Engineer: The target is a NifB/NifX family molybdenum-iron cluster-binding protein from Raoultibacter, possibly a single domain of it: MRIAVASEGLDVSPYFEHCTSFTIYTIDCGIIAECQNMPSPRLSYGSLASLLVELEVDVVIAGCMERASIHALTEASIEVVFGVVGTARAATEAYLAQTLISSDEWCDYDEETPNCMEA

The starting nanobody, numbered sequentially along its chain: QVQLQESGGGLVQPGGSLRLSCAASGSGLNLFFMGWYRQAPGKQRELVAAILSSGAPDYADSVKGRFTISRDNAKNTVYLQMNSLKPEDTAVYYCTAFDVRSMRFYWGQGTQVTVSS

Analyst: All structures and outcomes here are computed predictions, not measurements.

Engineer: What happens with F32Y+D58G+F98L, a mutation in each CDR?

Analyst: Predicted binding is much weaker. In the parent sequence, F32 lies against the target's helical S50, L51 and E54, and F98 against M38 and L51. The binder's D58 hydrogen-bonds to target S44 and S47, which glycine's lack of a side chain would prevent. The variant has no reliable placement, and the three effects cannot be separated.

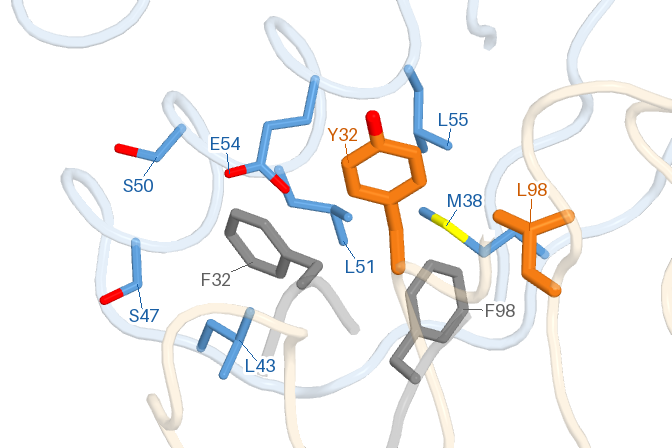
F32Y and F98L near target M38, S50, L51 and E54, with old side chains gray, new ones orange and target residues blue. Throughout, dashed lines are the polar contacts of just the one model drawn; the description keeps to bonds found in a majority of the models.

Engineer: And D58R alone, in CDR2?

Analyst: It is expected to be a far weaker binder, with no dependable docking. Aspartate's short carboxylate can accept hydrogen bonds from the target's S44 backbone and the S44 and S47 hydroxyls. Arginine is long, positive and a donor, so it probably cannot fill that role.

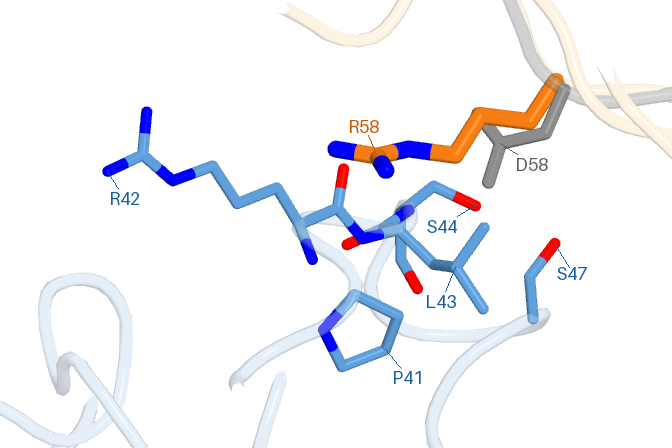
D58R laid onto the earlier design's pose, near target L43, S44 and S47.

Engineer: Next is A50L+V100R, in CDR2 and CDR3.

Analyst: The pair is predicted to be strongly deleterious. The binder's A50 only grazes target L43, while V100 rests against E54. Arginine might seem a natural partner for that glutamate, but no trustworthy complex emerges. Either larger side chain could be crowding the interface.

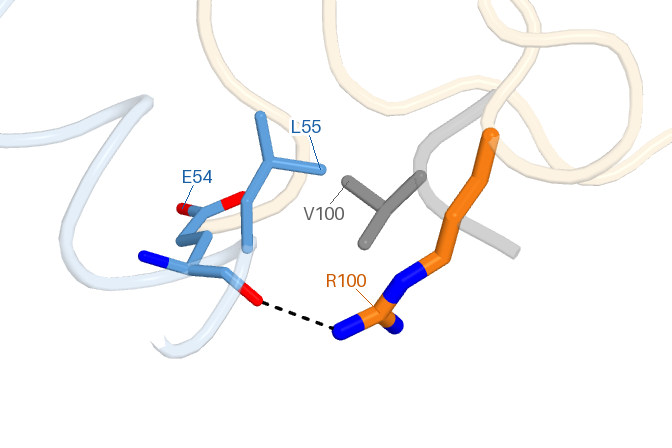
V100R beside target E54 and L55.

Engineer: How does N30Q+F33Y+L52M fare?

Analyst: Predicted binding is weaker. In CDR1, N30 brushes target E54 and F33 brushes P41 and L43, while L52 in CDR2 leans on target S47. These mutations are chemically mild, yet the variant's position is uncertain, and the contacts do not reveal why.

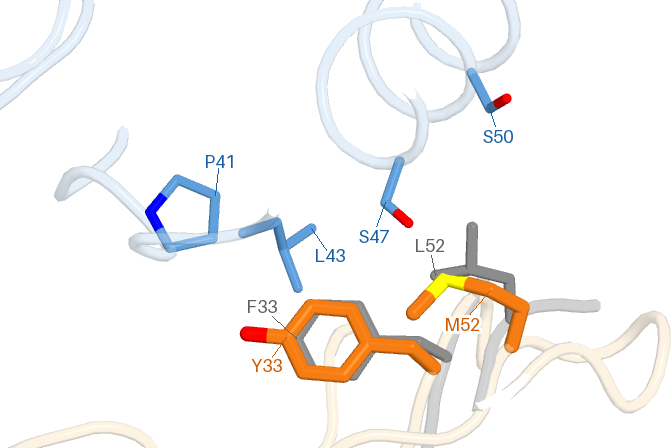
F33Y and L52M near target P41, L43, S47 and S50.

Engineer: What about L52F+S102L+M103I?

Analyst: This is expected to be a stronger binder, and it becomes the parent sequence. F52 keeps target S47 and also reaches L43. In CDR3, L102 skims target Q36, where serine had no steady contact. I103 retains methionine's contacts with I24, Q36 and L55 and adds M38. The binder's framework residues Y37 and L47 also settle against target P41 and L43, respectively. Fuller nonpolar contact plausibly helps, though no single mutation can take the credit.

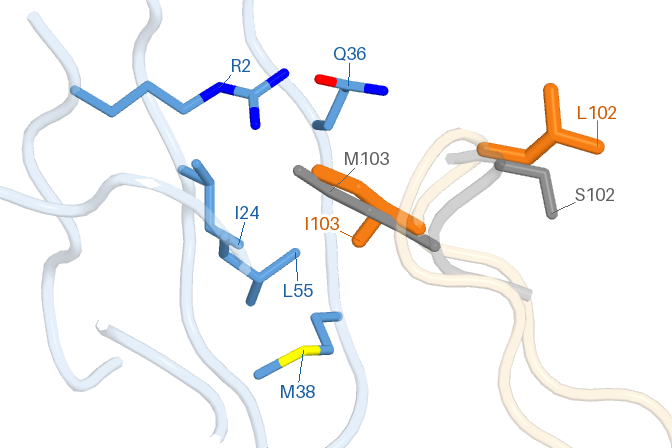
M103I and S102L near target I24, Q36, M38 and L55.

Engineer: On that parent sequence, what does A50N+D58E+V100D do?

Analyst: Predicted binding is far weaker, and the complex is unresolved. Glutamate keeps D58's charge but may overshoot the target's serines. D100 puts a negative charge where valine met target E54 and L55, and N50 brings a polar group near L43. Any of these could contribute.

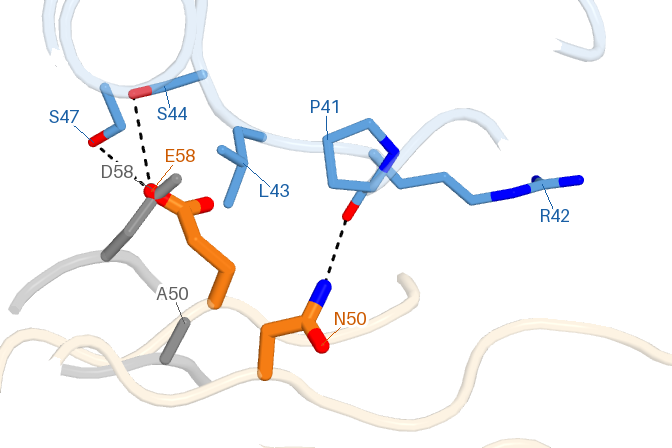
D58E and A50N near target L43, S44 and S47.

Engineer: And F32S+F52Y?

Analyst: The combination is predicted to be deleterious. The binder's F32 covered target L51 and E54, which the small serine hardly reaches. Y52 gains a hydrogen bond to the target's S47 backbone but loses L43. Binder F33 picks up L51, while Y37 and F105 lose their packing against target P41. The new bond apparently does not repay the lost nonpolar contact.

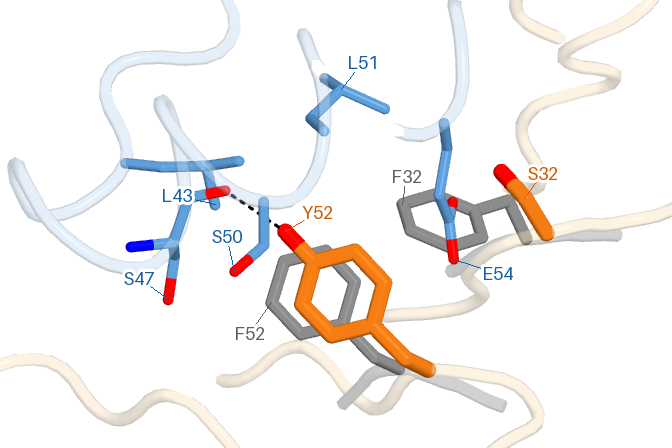
F52Y and F32S near target L43, S47, L51 and E54.

Engineer: What comes of G28L, in CDR1?

Analyst: It is predicted to be beneficial and joins the parent sequence. Neither glycine nor leucine touches the target steadily, and binder D58 even loses its packing against target S47, so contacts do not explain the gain. Replacing a flexible glycine might steady the loop, but that is conjecture.

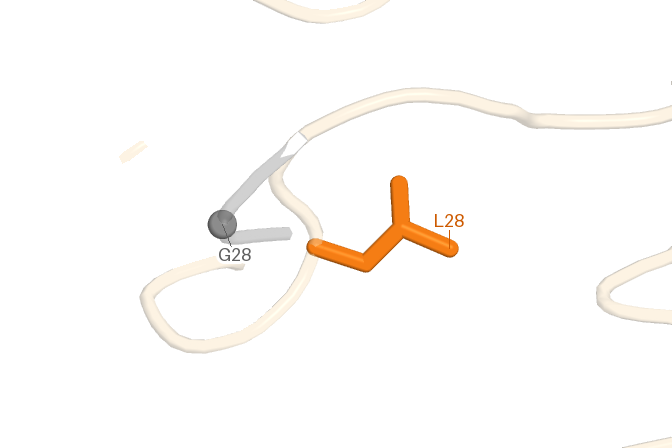
G28L, with the old binder laid onto the new pose and no target residue close enough to draw.

Engineer: The next round is F33I+F52L+I103T.

Analyst: That is expected to be a much weaker binder. I33 meets target L51 rather than brushing P41 and L43, and binder F32 loses L51 and E54. L52 keeps only target S47. T103 hydrogen-bonds to Q36 and still touches M38, but gives up I24 and L55. Binder S53 gains a hydrogen bond to E54, so again polar contacts appear unable to replace hydrophobic ones.

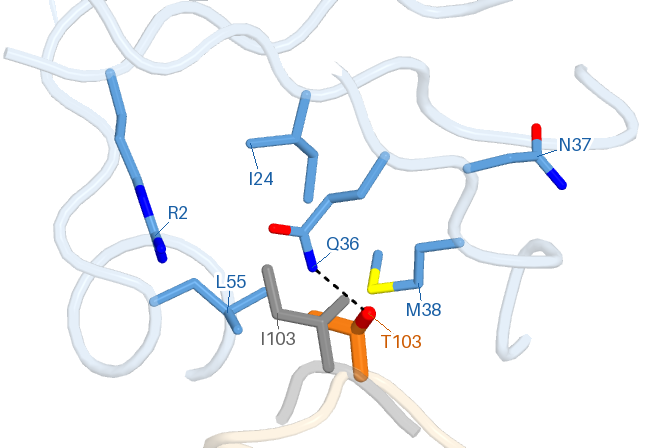
I103T near target I24, Q36, M38 and L55.

Engineer: How about V100Y+F105I, both in CDR3?

Analyst: Predicted binding is much weaker, with no credible placement. V100 sat against target E54 and L55, where tyrosine may be too bulky. F105 lay against target P39 and P41, and prolines often favor a flat aromatic partner, which isoleucine is not. Either could be responsible.

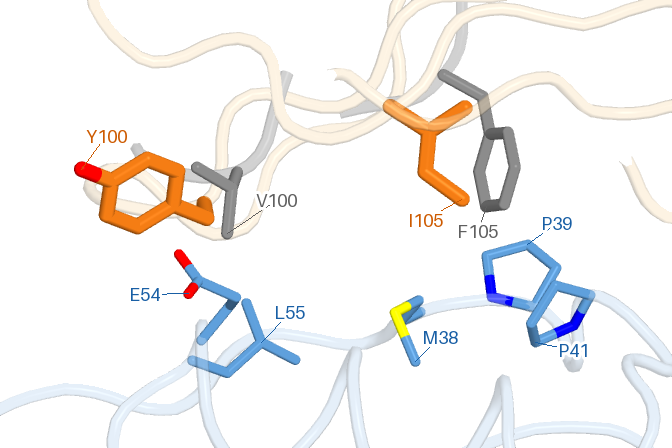
F105I and V100Y near target P39, P41, E54 and L55.

Engineer: What does A50Q+L102V+I103V give?

Analyst: It is predicted to be highly deleterious, and the docking is uncertain. The valines shorten the binder's side chains near target Q36, including the one that also reaches I24, M38 and L55. Glutamine adds bulk and polarity near target L43. Lost contact and crowding are both possible.

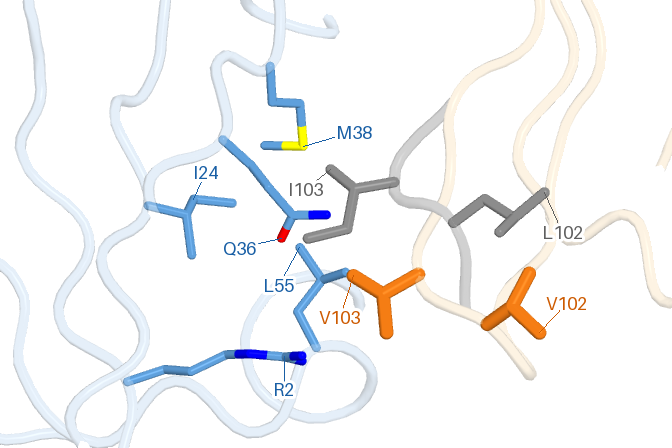
I103V and L102V near target I24, Q36, M38 and L55.

Engineer: And L31I+F52L?

Analyst: Predicted binding is stronger, so both enter the parent sequence. CDR1 position 31 has no steady target contact before or after. Restoring L52 keeps target S47 and releases L43, but binder F33 now sits firmly against P41 and L43, and binder L47 reaches R42. The gain may come from this closer fit to the target's loop. F52L also appeared with F33I+I103T, which shows how little a combined result says about one mutation.

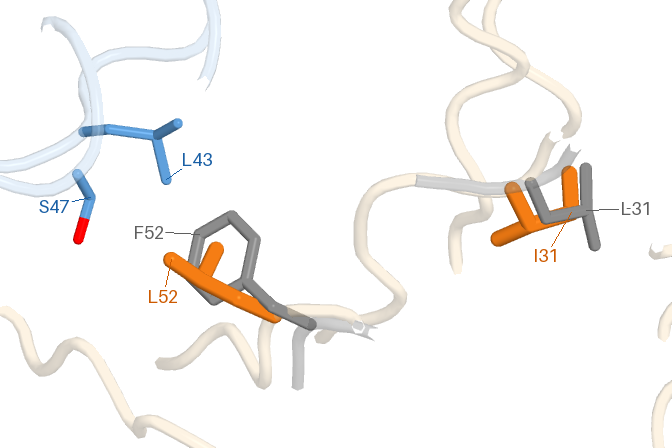
F52L and L31I, with target L43 and S47.

Engineer: What is the outcome for F32L+F98L+I103T?

Analyst: The variant is expected to be a far weaker binder. L32 keeps target L51 and E54, exchanging S50 for L55, and L98 still meets M38 and L51. T103 hydrogen-bonds to Q36 and touches I24 but loses M38 and L55. Binder F33 shifts from L43 to L51, and V100 leaves E54. Smaller side chains may reach similar partners while filling the space less well.

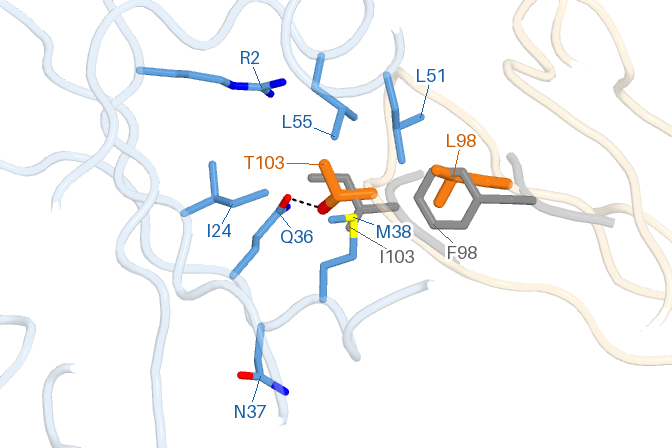
I103T and F98L near target I24, Q36, M38, L51 and L55.

Engineer: What about F98V alone?

Analyst: Predicted binding is much weaker. The binder's phenylalanine spans the target's strand residue M38 and helix residue L51, whereas valine only grazes L51. Binder F105 picks up M38 and the L102 backbone hydrogen-bonds to Q36, but F33, L47 and L52 lose target P41, R42 and S47, respectively. The large ring seems to seat the whole interface.

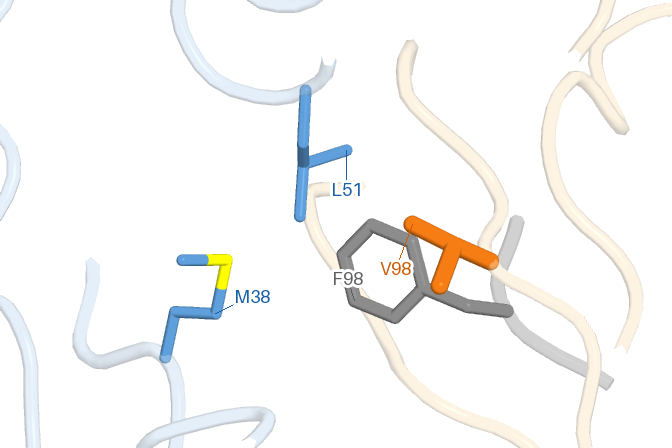
F98V near target M38 and L51.

Engineer: How does D58T+V100I compare?

Analyst: It is predicted to be strongly deleterious. T58 touches target L43 but loses the hydrogen bonds to S44 and S47, and binder L47 slips off L43. I100 keeps target E54 and L55 and adds L51. The missing hydrogen bonds are the likelier cause, although the mutations come together.

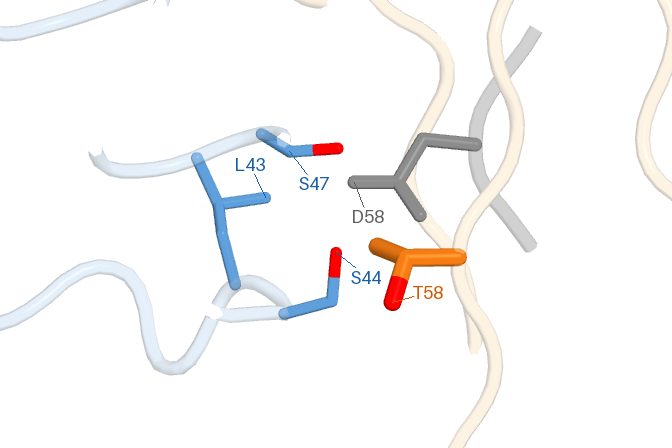
D58T near target L43, S44 and S47.

Engineer: And D58Q+F98Q?

Analyst: This is expected to be a much weaker binder, without a convincing bound arrangement. Glutamine is longer than aspartate and uncharged, probably a poorer partner for target S44 and S47. At binder position 98, it offers a polar amide to the hydrophobic M38 and L51.

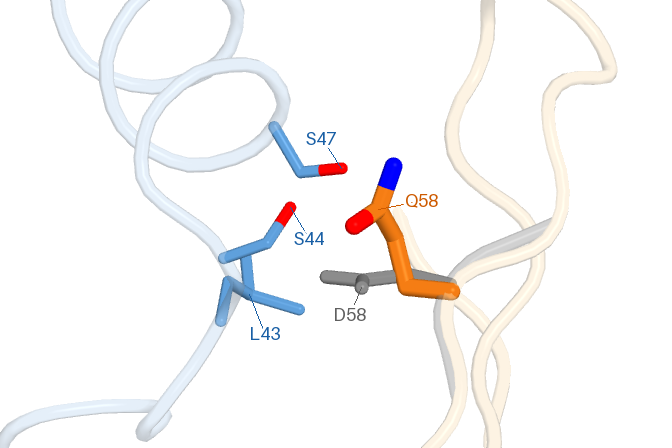
D58Q laid onto the earlier design's pose, near target L43, S44 and S47.

Engineer: What happens with F33M+I103T?

Analyst: Predicted binding is far weaker. M33 keeps target L43 but loses the ring's contact with P41. T103 again hydrogen-bonds to target Q36, keeping M38 and losing L55. Both give up nonpolar contact, which may explain the drop, though threonine never appears alone.

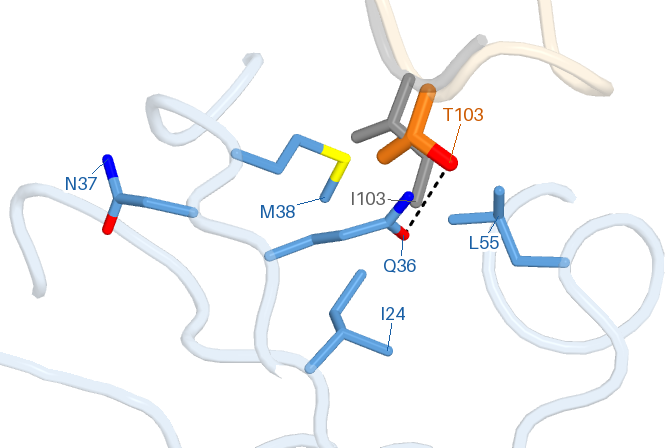
I103T near target Q36, M38 and L55.

Engineer: And F98L+V100A+F105M, all in CDR3?

Analyst: The set is predicted to be severely deleterious. L98 retains target M38 and L51, but A100 scarcely reaches E54 and L55, and M105 only brushes P39 and loses P41. Binder L47, D58 and I103 also lose packing against target R42, S44 and L55, respectively. Trimming CDR3 appears to loosen the fit beyond the mutated positions.

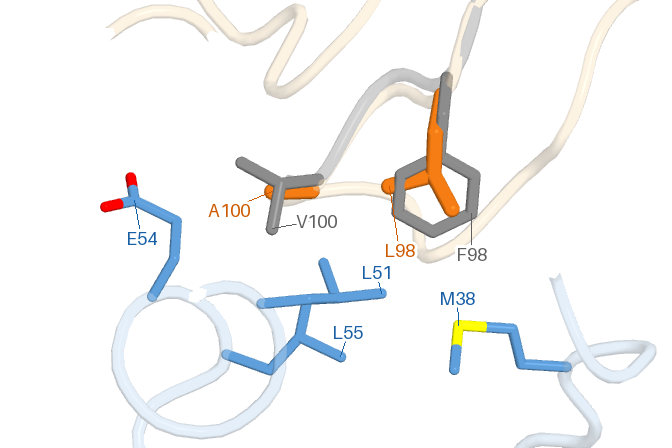
F98L and V100A near target M38, L51, E54 and L55.

Engineer: Which design comes out best overall?

Analyst: The one carrying G28L+L31I+S102L+M103I. Its interface is confidently modelled, and it is expected to be a much stronger binder than the starting nanobody.

Its sequence is: QVQLQESGGGLVQPGGSLRLSCAASGSLLNIFFMGWYRQAPGKQRELVAAILSSGAPDYADSVKGRFTISRDNAKNTVYLQMNSLKPEDTAVYYCTAFDVRLIRFYWGQGTQVTVSS

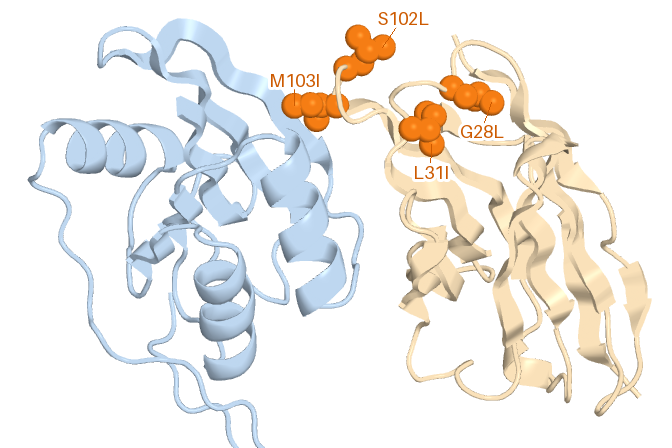
The whole final complex, with the target pale blue, the binder pale orange and side chains that differ from the start as orange spheres.

Engineer: So what does this target want from a binder?

Analyst: The predictions favor a broad hydrophobic surface with a precise polar anchor. The anchor is binder D58, a short carboxylate hydrogen-bonding to target S44 and S47. At the center, a large aromatic F98 bridges target M38 and L51. Along the target's helix, F32 covers S50, L51 and E54, a compact V100 meets E54 and L55, and L52 rests on S47. A branched, nonpolar I103 reaches target Q36, M38 and L55.

Around the target's loop, the predictions favor binder rings F33, Y37 and F105 against P41, with Y37 also hydrogen-bonding to its backbone and binder L47 against R42 and L43. Binder L28, I31 and L102 accompany predicted gains despite little or no contact, and only L28 is isolated.

The predictions argue against replacing D58, shrinking F98, or trading hydrophobic contact for a stray hydrogen bond, as threonine does at 103. Enlarging the binder's A50, putting charge or bulk at 100, and removing the rings at 32, 33 or 105 also look unfavorable, though that evidence comes only from combined mutations.